Mutations in a minibinder against a bacterial MIP18 family-like protein

The starting design was a helical minibinder of 68 residues, set against a bacterial MIP18 family-like domain-containing protein.

Target sequence: MIEQEQILDALRAVYDPEVPINIVDLGLIYGVEVTADGDVTVRMTMTAPQCPMSGYLLQQAEQGVRTVAGVRNVQVDLVFDPPWEPSMIKEDALKSAGIVTDTPADPAGGDYSTEK

Starting binder: SNEEEERAYRKILRMMERLLKRARRKEVRRIIRDIIRYMRRNPKLNPFEALKLLVEGIVMIRRERAQQ

In silico complex, binder last:
């Protein structure tokens, strides 16, 4: 059985190309529905209407969801009701933006004596 | 977490300053400049609230480009 949180976790790997925050923490995901058969529907928005990046983000979201074991069909619906607002940004966004980290921004595990 | 919060705040402020350079319309530049002044005067601002201001600035520039 596929849980909504498994789908949300897959979506957390998808980032807005200009805002360094994943689309879940940015508040772009309005809903996730999963059937017993493994059919997934994602309702998703953009930070602005008529965003030229919408096709890219929809495709990335679809492909991310398709990586979850047991997923059969994926439909990502672009919706604008309600319109996106900055208040929809999740508190975890600081971590996903690399601004507040669990570790000192060290992607390679090297020894960093100072931070920038 | 005071030191971590200060670091996060300064990083967001630097990102706002970079964003100002990308704004083309006078009104958008003024709004971003006013946000920067507000952040400088309020160094105790919650970093999450500062991040929301940064994203607002990015969205304003995104809308600016879409309306050309």
């Amino acid at each position: 059985m596929i849980e909504q949180e498994q789908i949300l976790d897959a979506l957390r790997a998808v980032y807005d190309p200009e805002v360094p925050i994943n689309i879940v923490d940015l508040g772009l995901i309005y809903g996730v529905e999963v059937t017993a058969d493994g059919d997934v529907t994602v309702r998703m928005t953009m930070t602005a209407p008529q965003c030229p990046m919408s096709g890219y983000l929809l495709q990335q979201a679809e492909q991310g969801v398709r990586t979850v074991a047991g997923v059969r069909n994926v439909q990502v619906d672009l919706v604008f009701d309600p319109p996106w607002e900055p208040s929809m940004i999740k508190e975890d966004a600081l971590k996903s933006a690399g601004i507040v980290t669990d570790t000192p921004a060290d992607p390679a595990g090297g020894d960093y004596s100072t931070e920038k | 977490s005071n030191e971590e919060e200060e670091r996060a705040y300064r990083k967001i402020l630097r990102m706002m300053e970079r964003l100002l350079k990308r704004a083309r319309r006078k009104e958008v530049r003024r709004i971003i400049r006013d946000i920067i002044r507000y952040m400088r005067r309020n160094p105790k601002l919650n970093p999450f609230e500062a991040l929301k201001l940064l994203v607002e600035g990015i969205v304003m520039i995104r809308r600016e480009r879409a309306q050309q």

All structures and binding effects described here were computed, not measured.

Helix 3 of the binder supplied most of the interface. Its Pro47, Phe48 and Leu51 lay along the target from Ile89 to Leu94, while its Val55, Ile58 and Val59 covered loop residues including target Val19, Thr47 and Trp84. Binder Arg62 formed salt bridges with target Asp16 and Glu18. Helix 1 rested mainly against target Ile99.

The first design placed lysine in place of binder Arg7. It was predicted to perform on par with the starting design, which remained the current lead. Neither side chain held a steady target contact from this helix 1 position, and the positive charge was conserved.

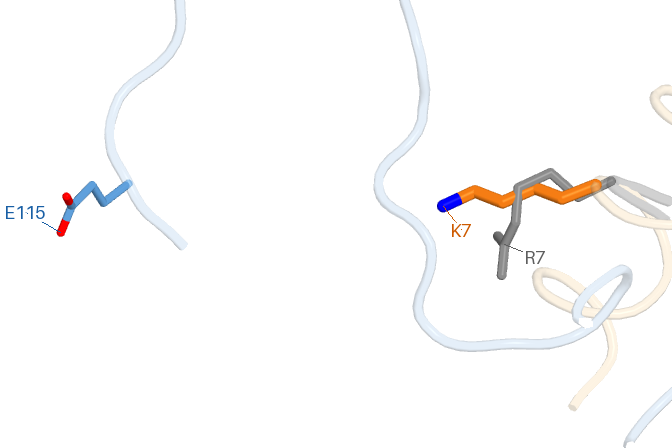
Lysine in place of Arg7 near target Glu115, with the old side chain gray, the new one orange and the target blue. Here and below, any dashes link polar atoms that lie close in one sampled model; some don't hold up in repeat predictions, and the text doesn't count them.

With isoleucine in place of binder Val59, computed binding was essentially unchanged. Both branched side chains lay against target Thr47 and Trp84, so the extra carbon found no new partner. Binder Val55 lost touch with target Trp84.

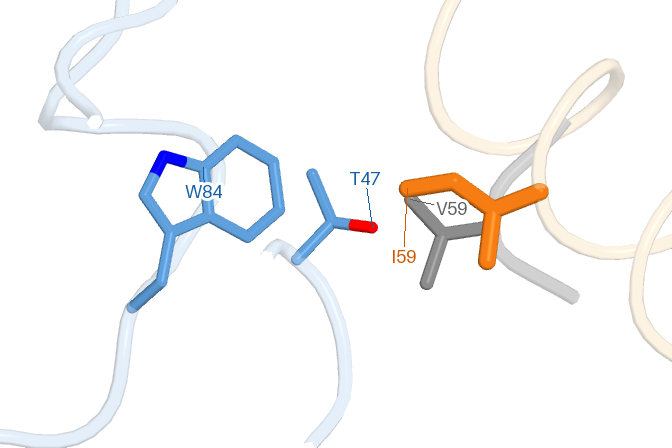
Isoleucine in place of Val59, with target Thr47 and Trp84.

Tryptophan in place of Val55, with glutamate in place of Arg63, gave a weaker predicted binder than the current lead. The tryptophan kept valine's contacts with target Trp84 and Ile89 and spread to others, including Asp16, Val19 and Leu26. The glutamate gave up arginine's faint contact with target Thr47 and Ala48. Crowding by the ring or the charge reversal could have been responsible.

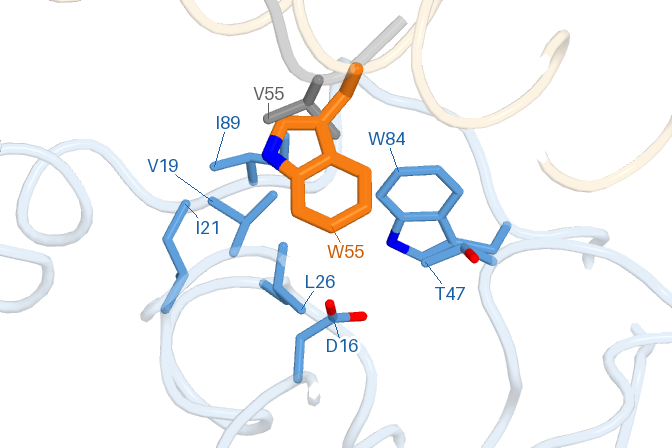
Tryptophan in place of Val55, among target residues including Val19, Trp84 and Ile89.

A design with lysine in place of Pro47 and tryptophan in place of Phe48 was predicted to perform far worse than the current lead. The original pair had covered target Ile89, Lys90, Glu91 and Leu94. The mutant could not be placed reliably on the target, and neither mutation could be singled out.

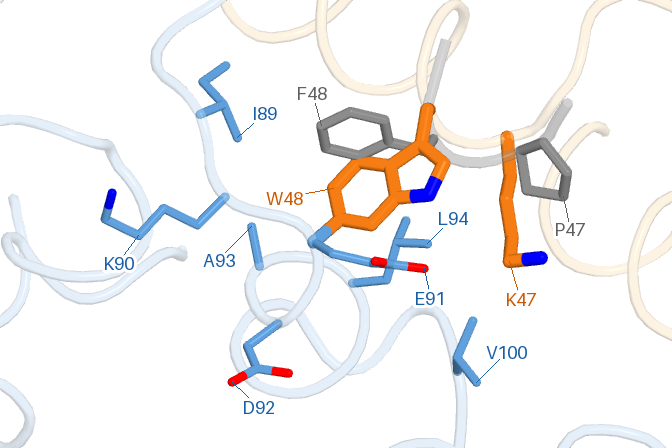
Lysine and tryptophan in place of Pro47 and Phe48, with target Ile89 through Leu94.

With lysine in place of binder Glu4 and arginine in place of Phe48, computed binding fell sharply. The glutamate had touched target Val100, and the phenyl ring had lain across target Ile89 to Glu91. No dependable arrangement emerged to show what the new side chains did.

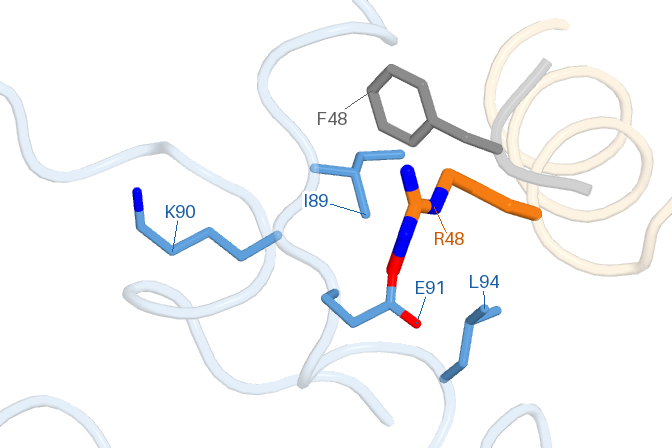
Arginine in place of Phe48, with target Ile89, Lys90, Glu91 and Leu94.

Arginine in place of binder Phe48, now with phenylalanine in place of Ile58, was about level with the current lead in predicted binding. The arginine hydrogen-bonded to the backbone of target Ile89 and leaned on Glu91. The new ring extended isoleucine's contact with target Val19 to Glu18 and Pro20. Arginine could therefore be accommodated at 48, perhaps helped by the broader packing at 58.

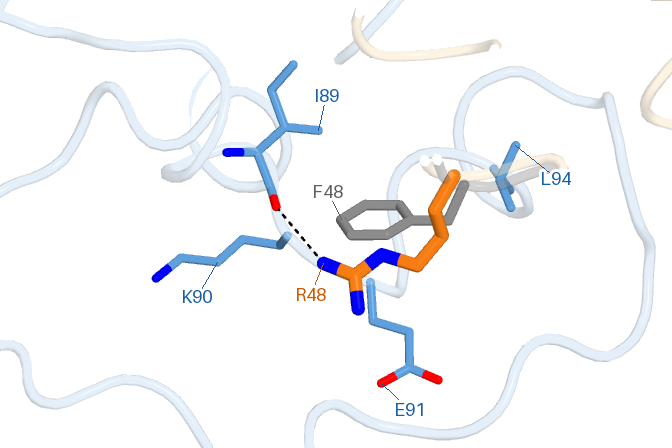
Arginine in place of Phe48 in the Phe58 design, beside target Ile89 and Glu91.

Phenylalanine in place of binder Leu51 was predicted to perform worse than the current lead. Leucine had sat among target Ile21, Ala93 and Leu94. The ring left Ala93 but reached target Ile89, Ala97 and Ile99, and contacts also appeared elsewhere. Those gains did not explain the decline, though a rigid ring may fit this site less comfortably.

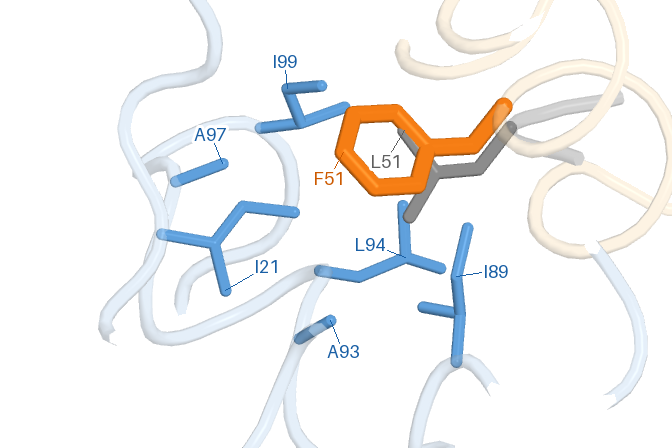
Phenylalanine in place of Leu51, with target Ile21, Ala93, Leu94 and Ile99.

Tyrosine in place of binder Arg62 brought no real change in computed binding. The salt bridges to target Asp16 and Glu18 and a hydrogen bond to Thr47 gave way to packing against target Glu18, Cys51, Pro52 and Met53. The charge pairing was apparently replaceable.

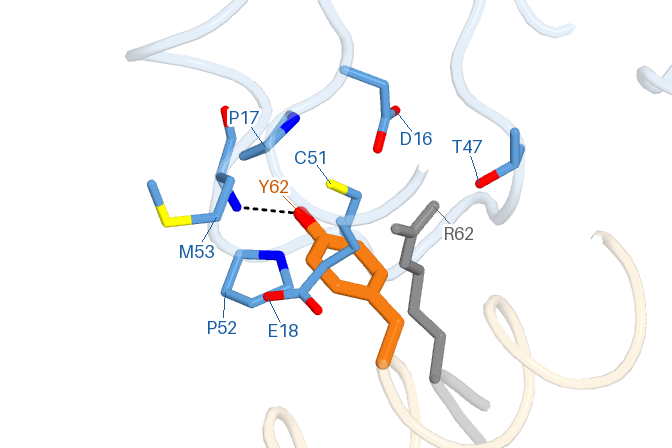
Tyrosine in place of Arg62, with target Asp16, Glu18 and Cys51 through Met53.

Glycine in place of Lys52, with leucine in place of Arg62, made a much weaker predicted binder. The lysine had rested on target Pro86 and the arginine had paired with the target's acidic loop, but the mutant found no convincing position. Glycine tends to destabilize helices, a plausible cause that was not tested alone.

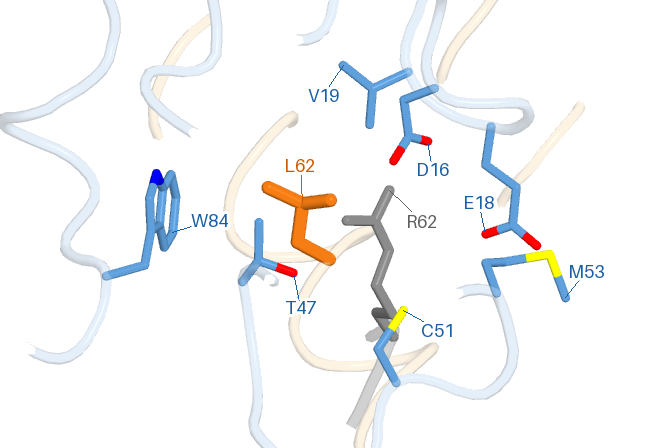
Leucine in place of Arg62, with target Asp16, Glu18 and Thr47.

Methionine in place of binder Ile58 was predicted to perform better, and this design became the current lead. Isoleucine had touched only target Val19, whereas methionine also reached Pro20, and binder Val55 gained contact with target Val19. A longer, flexible nonpolar chain probably followed this loop's surface more closely.

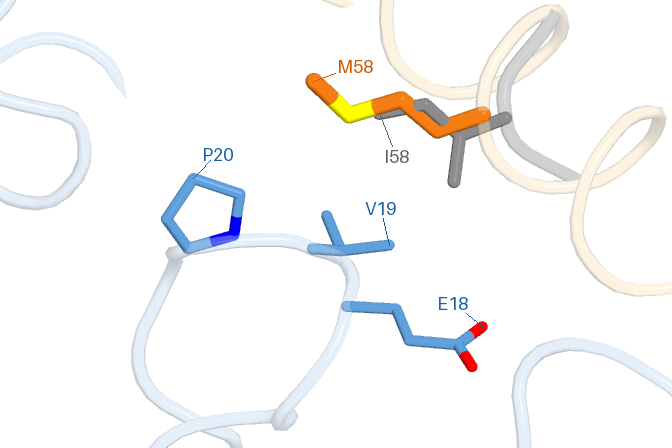
Methionine in place of Ile58, with target Glu18, Val19 and Pro20.

With serine in place of binder Phe48 and glutamine in place of the new Met58, computed binding dropped steeply. The old residues had covered target Ile89 to Glu91 and target Val19 and Pro20, respectively. No reliable complex formed, possibly because both patches had lost a nonpolar partner.

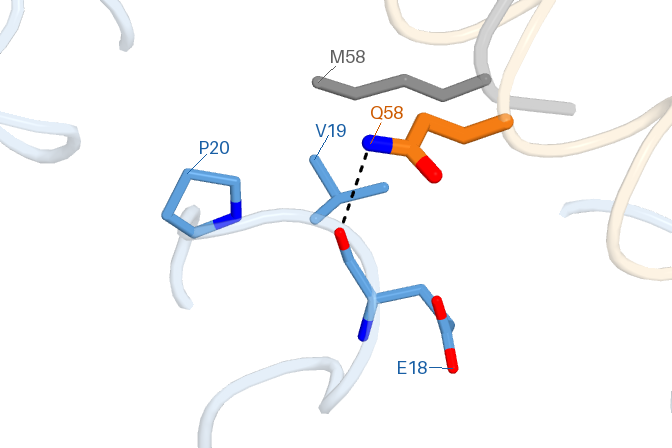
Glutamine in place of Met58, with target Glu18, Val19 and Pro20.

Valine in place of binder Phe48 was predicted to perform far worse than the current lead. This mutation alone left the binder without a trustworthy placement. Valine is hydrophobic but probably too short to span target Ile89 to Glu91, as phenylalanine and, in one design, arginine had done.

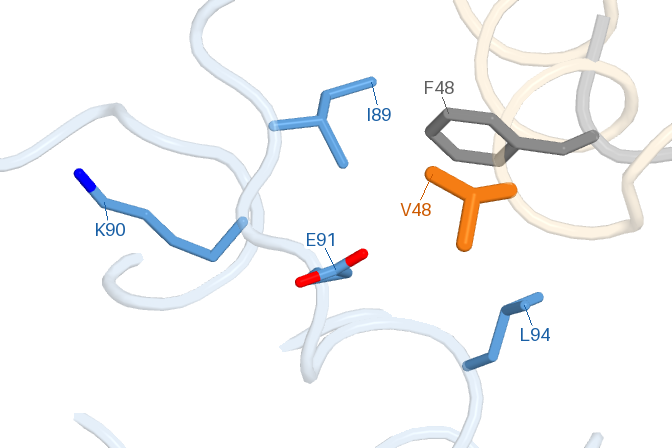
Valine in place of Phe48, with target Ile89, Lys90, Glu91 and Leu94.

Tryptophan in place of binder Met15, with leucine in place of Val59, roughly matched the current lead in predicted binding. Position 15 kept target Ile99 and added Pro20, while position 59 kept target Thr47 and added Trp84. Binder Val55 and Arg62 lost target Trp84 and Cys51, respectively, so gains and losses may have cancelled.

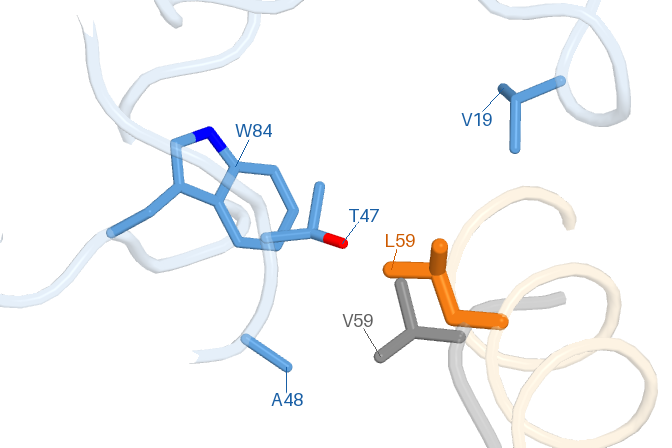
Leucine in place of Val59, with target Val19, Thr47, Ala48 and Trp84.

Serine in place of binder Ala8, with phenylalanine in place of Arg65, produced a large decrease in computed binding. Where alanine had grazed target Ile99, serine hydrogen-bonded to its backbone. Phenylalanine reached target Pro52, whereas the arginine had no steady partner in the current lead. Despite other gains, binder Val55 lost target Val19, binder Met58 lost target Pro20, and binder Arg62 lost its bridge to target Glu18. Poorer seating on that loop may have outweighed the additions.

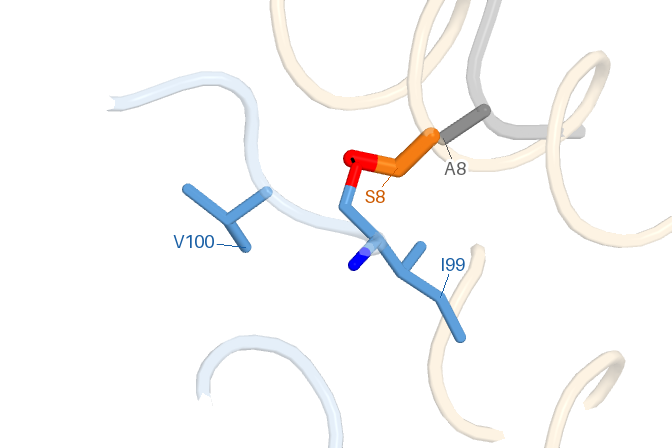
Serine in place of Ala8, with target Ile99 and Val100.

Phenylalanine in place of Leu51, with valine in place of Lys52, gave a far weaker predicted binder. The ring again added target Ala97 and Ile99. Valine kept lysine's contact with target Pro86 but not Ile89, and binder Val55 lost target Trp84. The result agreed with the earlier setback at 51, although valine's share was unknown.

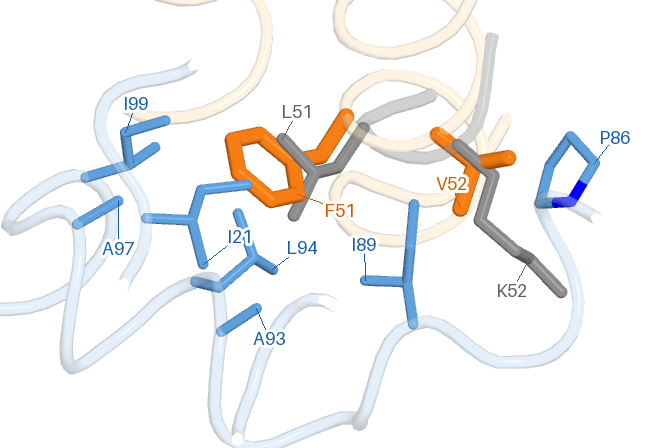
Phenylalanine and valine in place of Leu51 and Lys52, with target Ile21, Pro86, Ile89 and Leu94.

A design with methionine in place of Pro47 and phenylalanine in place of Glu56 was predicted to perform much worse than the current lead. The positions kept target Leu94 and Pro86, respectively, and methionine added target Val100. Binder Arg63 gained a hydrogen bond to the target backbone, while binder Met15 and Lys52 slipped off target Ile99 and Pro86. These modest shifts did not explain so large a drop.

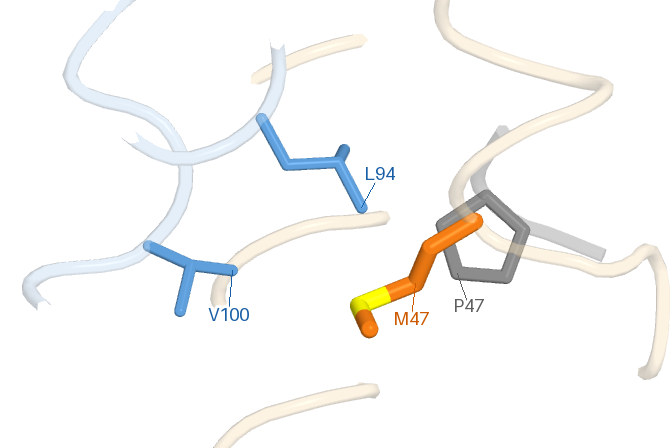
Methionine in place of Pro47, with target Leu94 and Val100.

With serine in place of binder Arg62 and methionine in place of Arg63, computed binding increased, and the design became the current lead. Serine still touched target Glu18 but gave up the salt bridges, and methionine took over arginine's contact with target Ala48. The contacts offered no clear reason for the gain. Removing neighboring positive charges may have eased repulsion within the helix, but neither mutation was isolated.

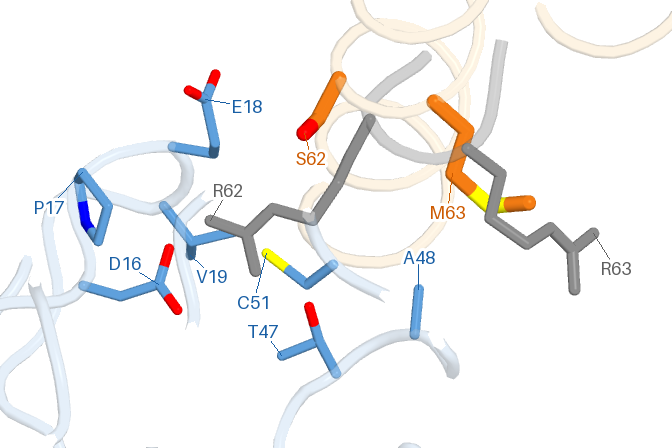
Serine and methionine in place of Arg62 and Arg63, with target Asp16, Glu18, Thr47 and Ala48.

The best design overall carried Met58, Ser62 and Met63. It was predicted to bind far better than the starting design, with a confidently modelled interface.

Final binder: SNEEEERAYRKILRMMERLLKRARRKEVRRIIRDIIRYMRRNPKLNPFEALKLLVEGMVMISMERAQQ

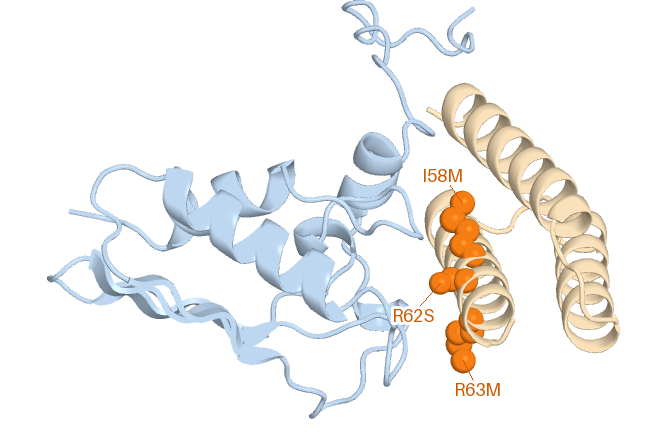
The final complex, with the target pale blue, the binder pale orange and its Met58, Ser62 and Met63 side chains as orange spheres.

For this target, the predictions favored a largely nonpolar face on binder helix 3, supported by Lys11, Ile12 and Met15 of helix 1 against target Ile99. They favored phenylalanine at 48 across target Ile89 to Glu91, leucine at 51 beside target Leu94, compact valine at 55 against target Trp84, and flexible methionine at 58 over target Val19 and Pro20. Binder position 59 tolerated several aliphatic side chains, and serine at 62 with methionine at 63 was preferred to the arginine pair despite the lost salt bridges.

The predictions argued against a short side chain at 48 and phenylalanine at 51. From paired mutations only, they also cautioned against tryptophan at 55 and against replacing binder Pro47 or Lys52. Simply touching more of the target was a poor guide to predicted binding.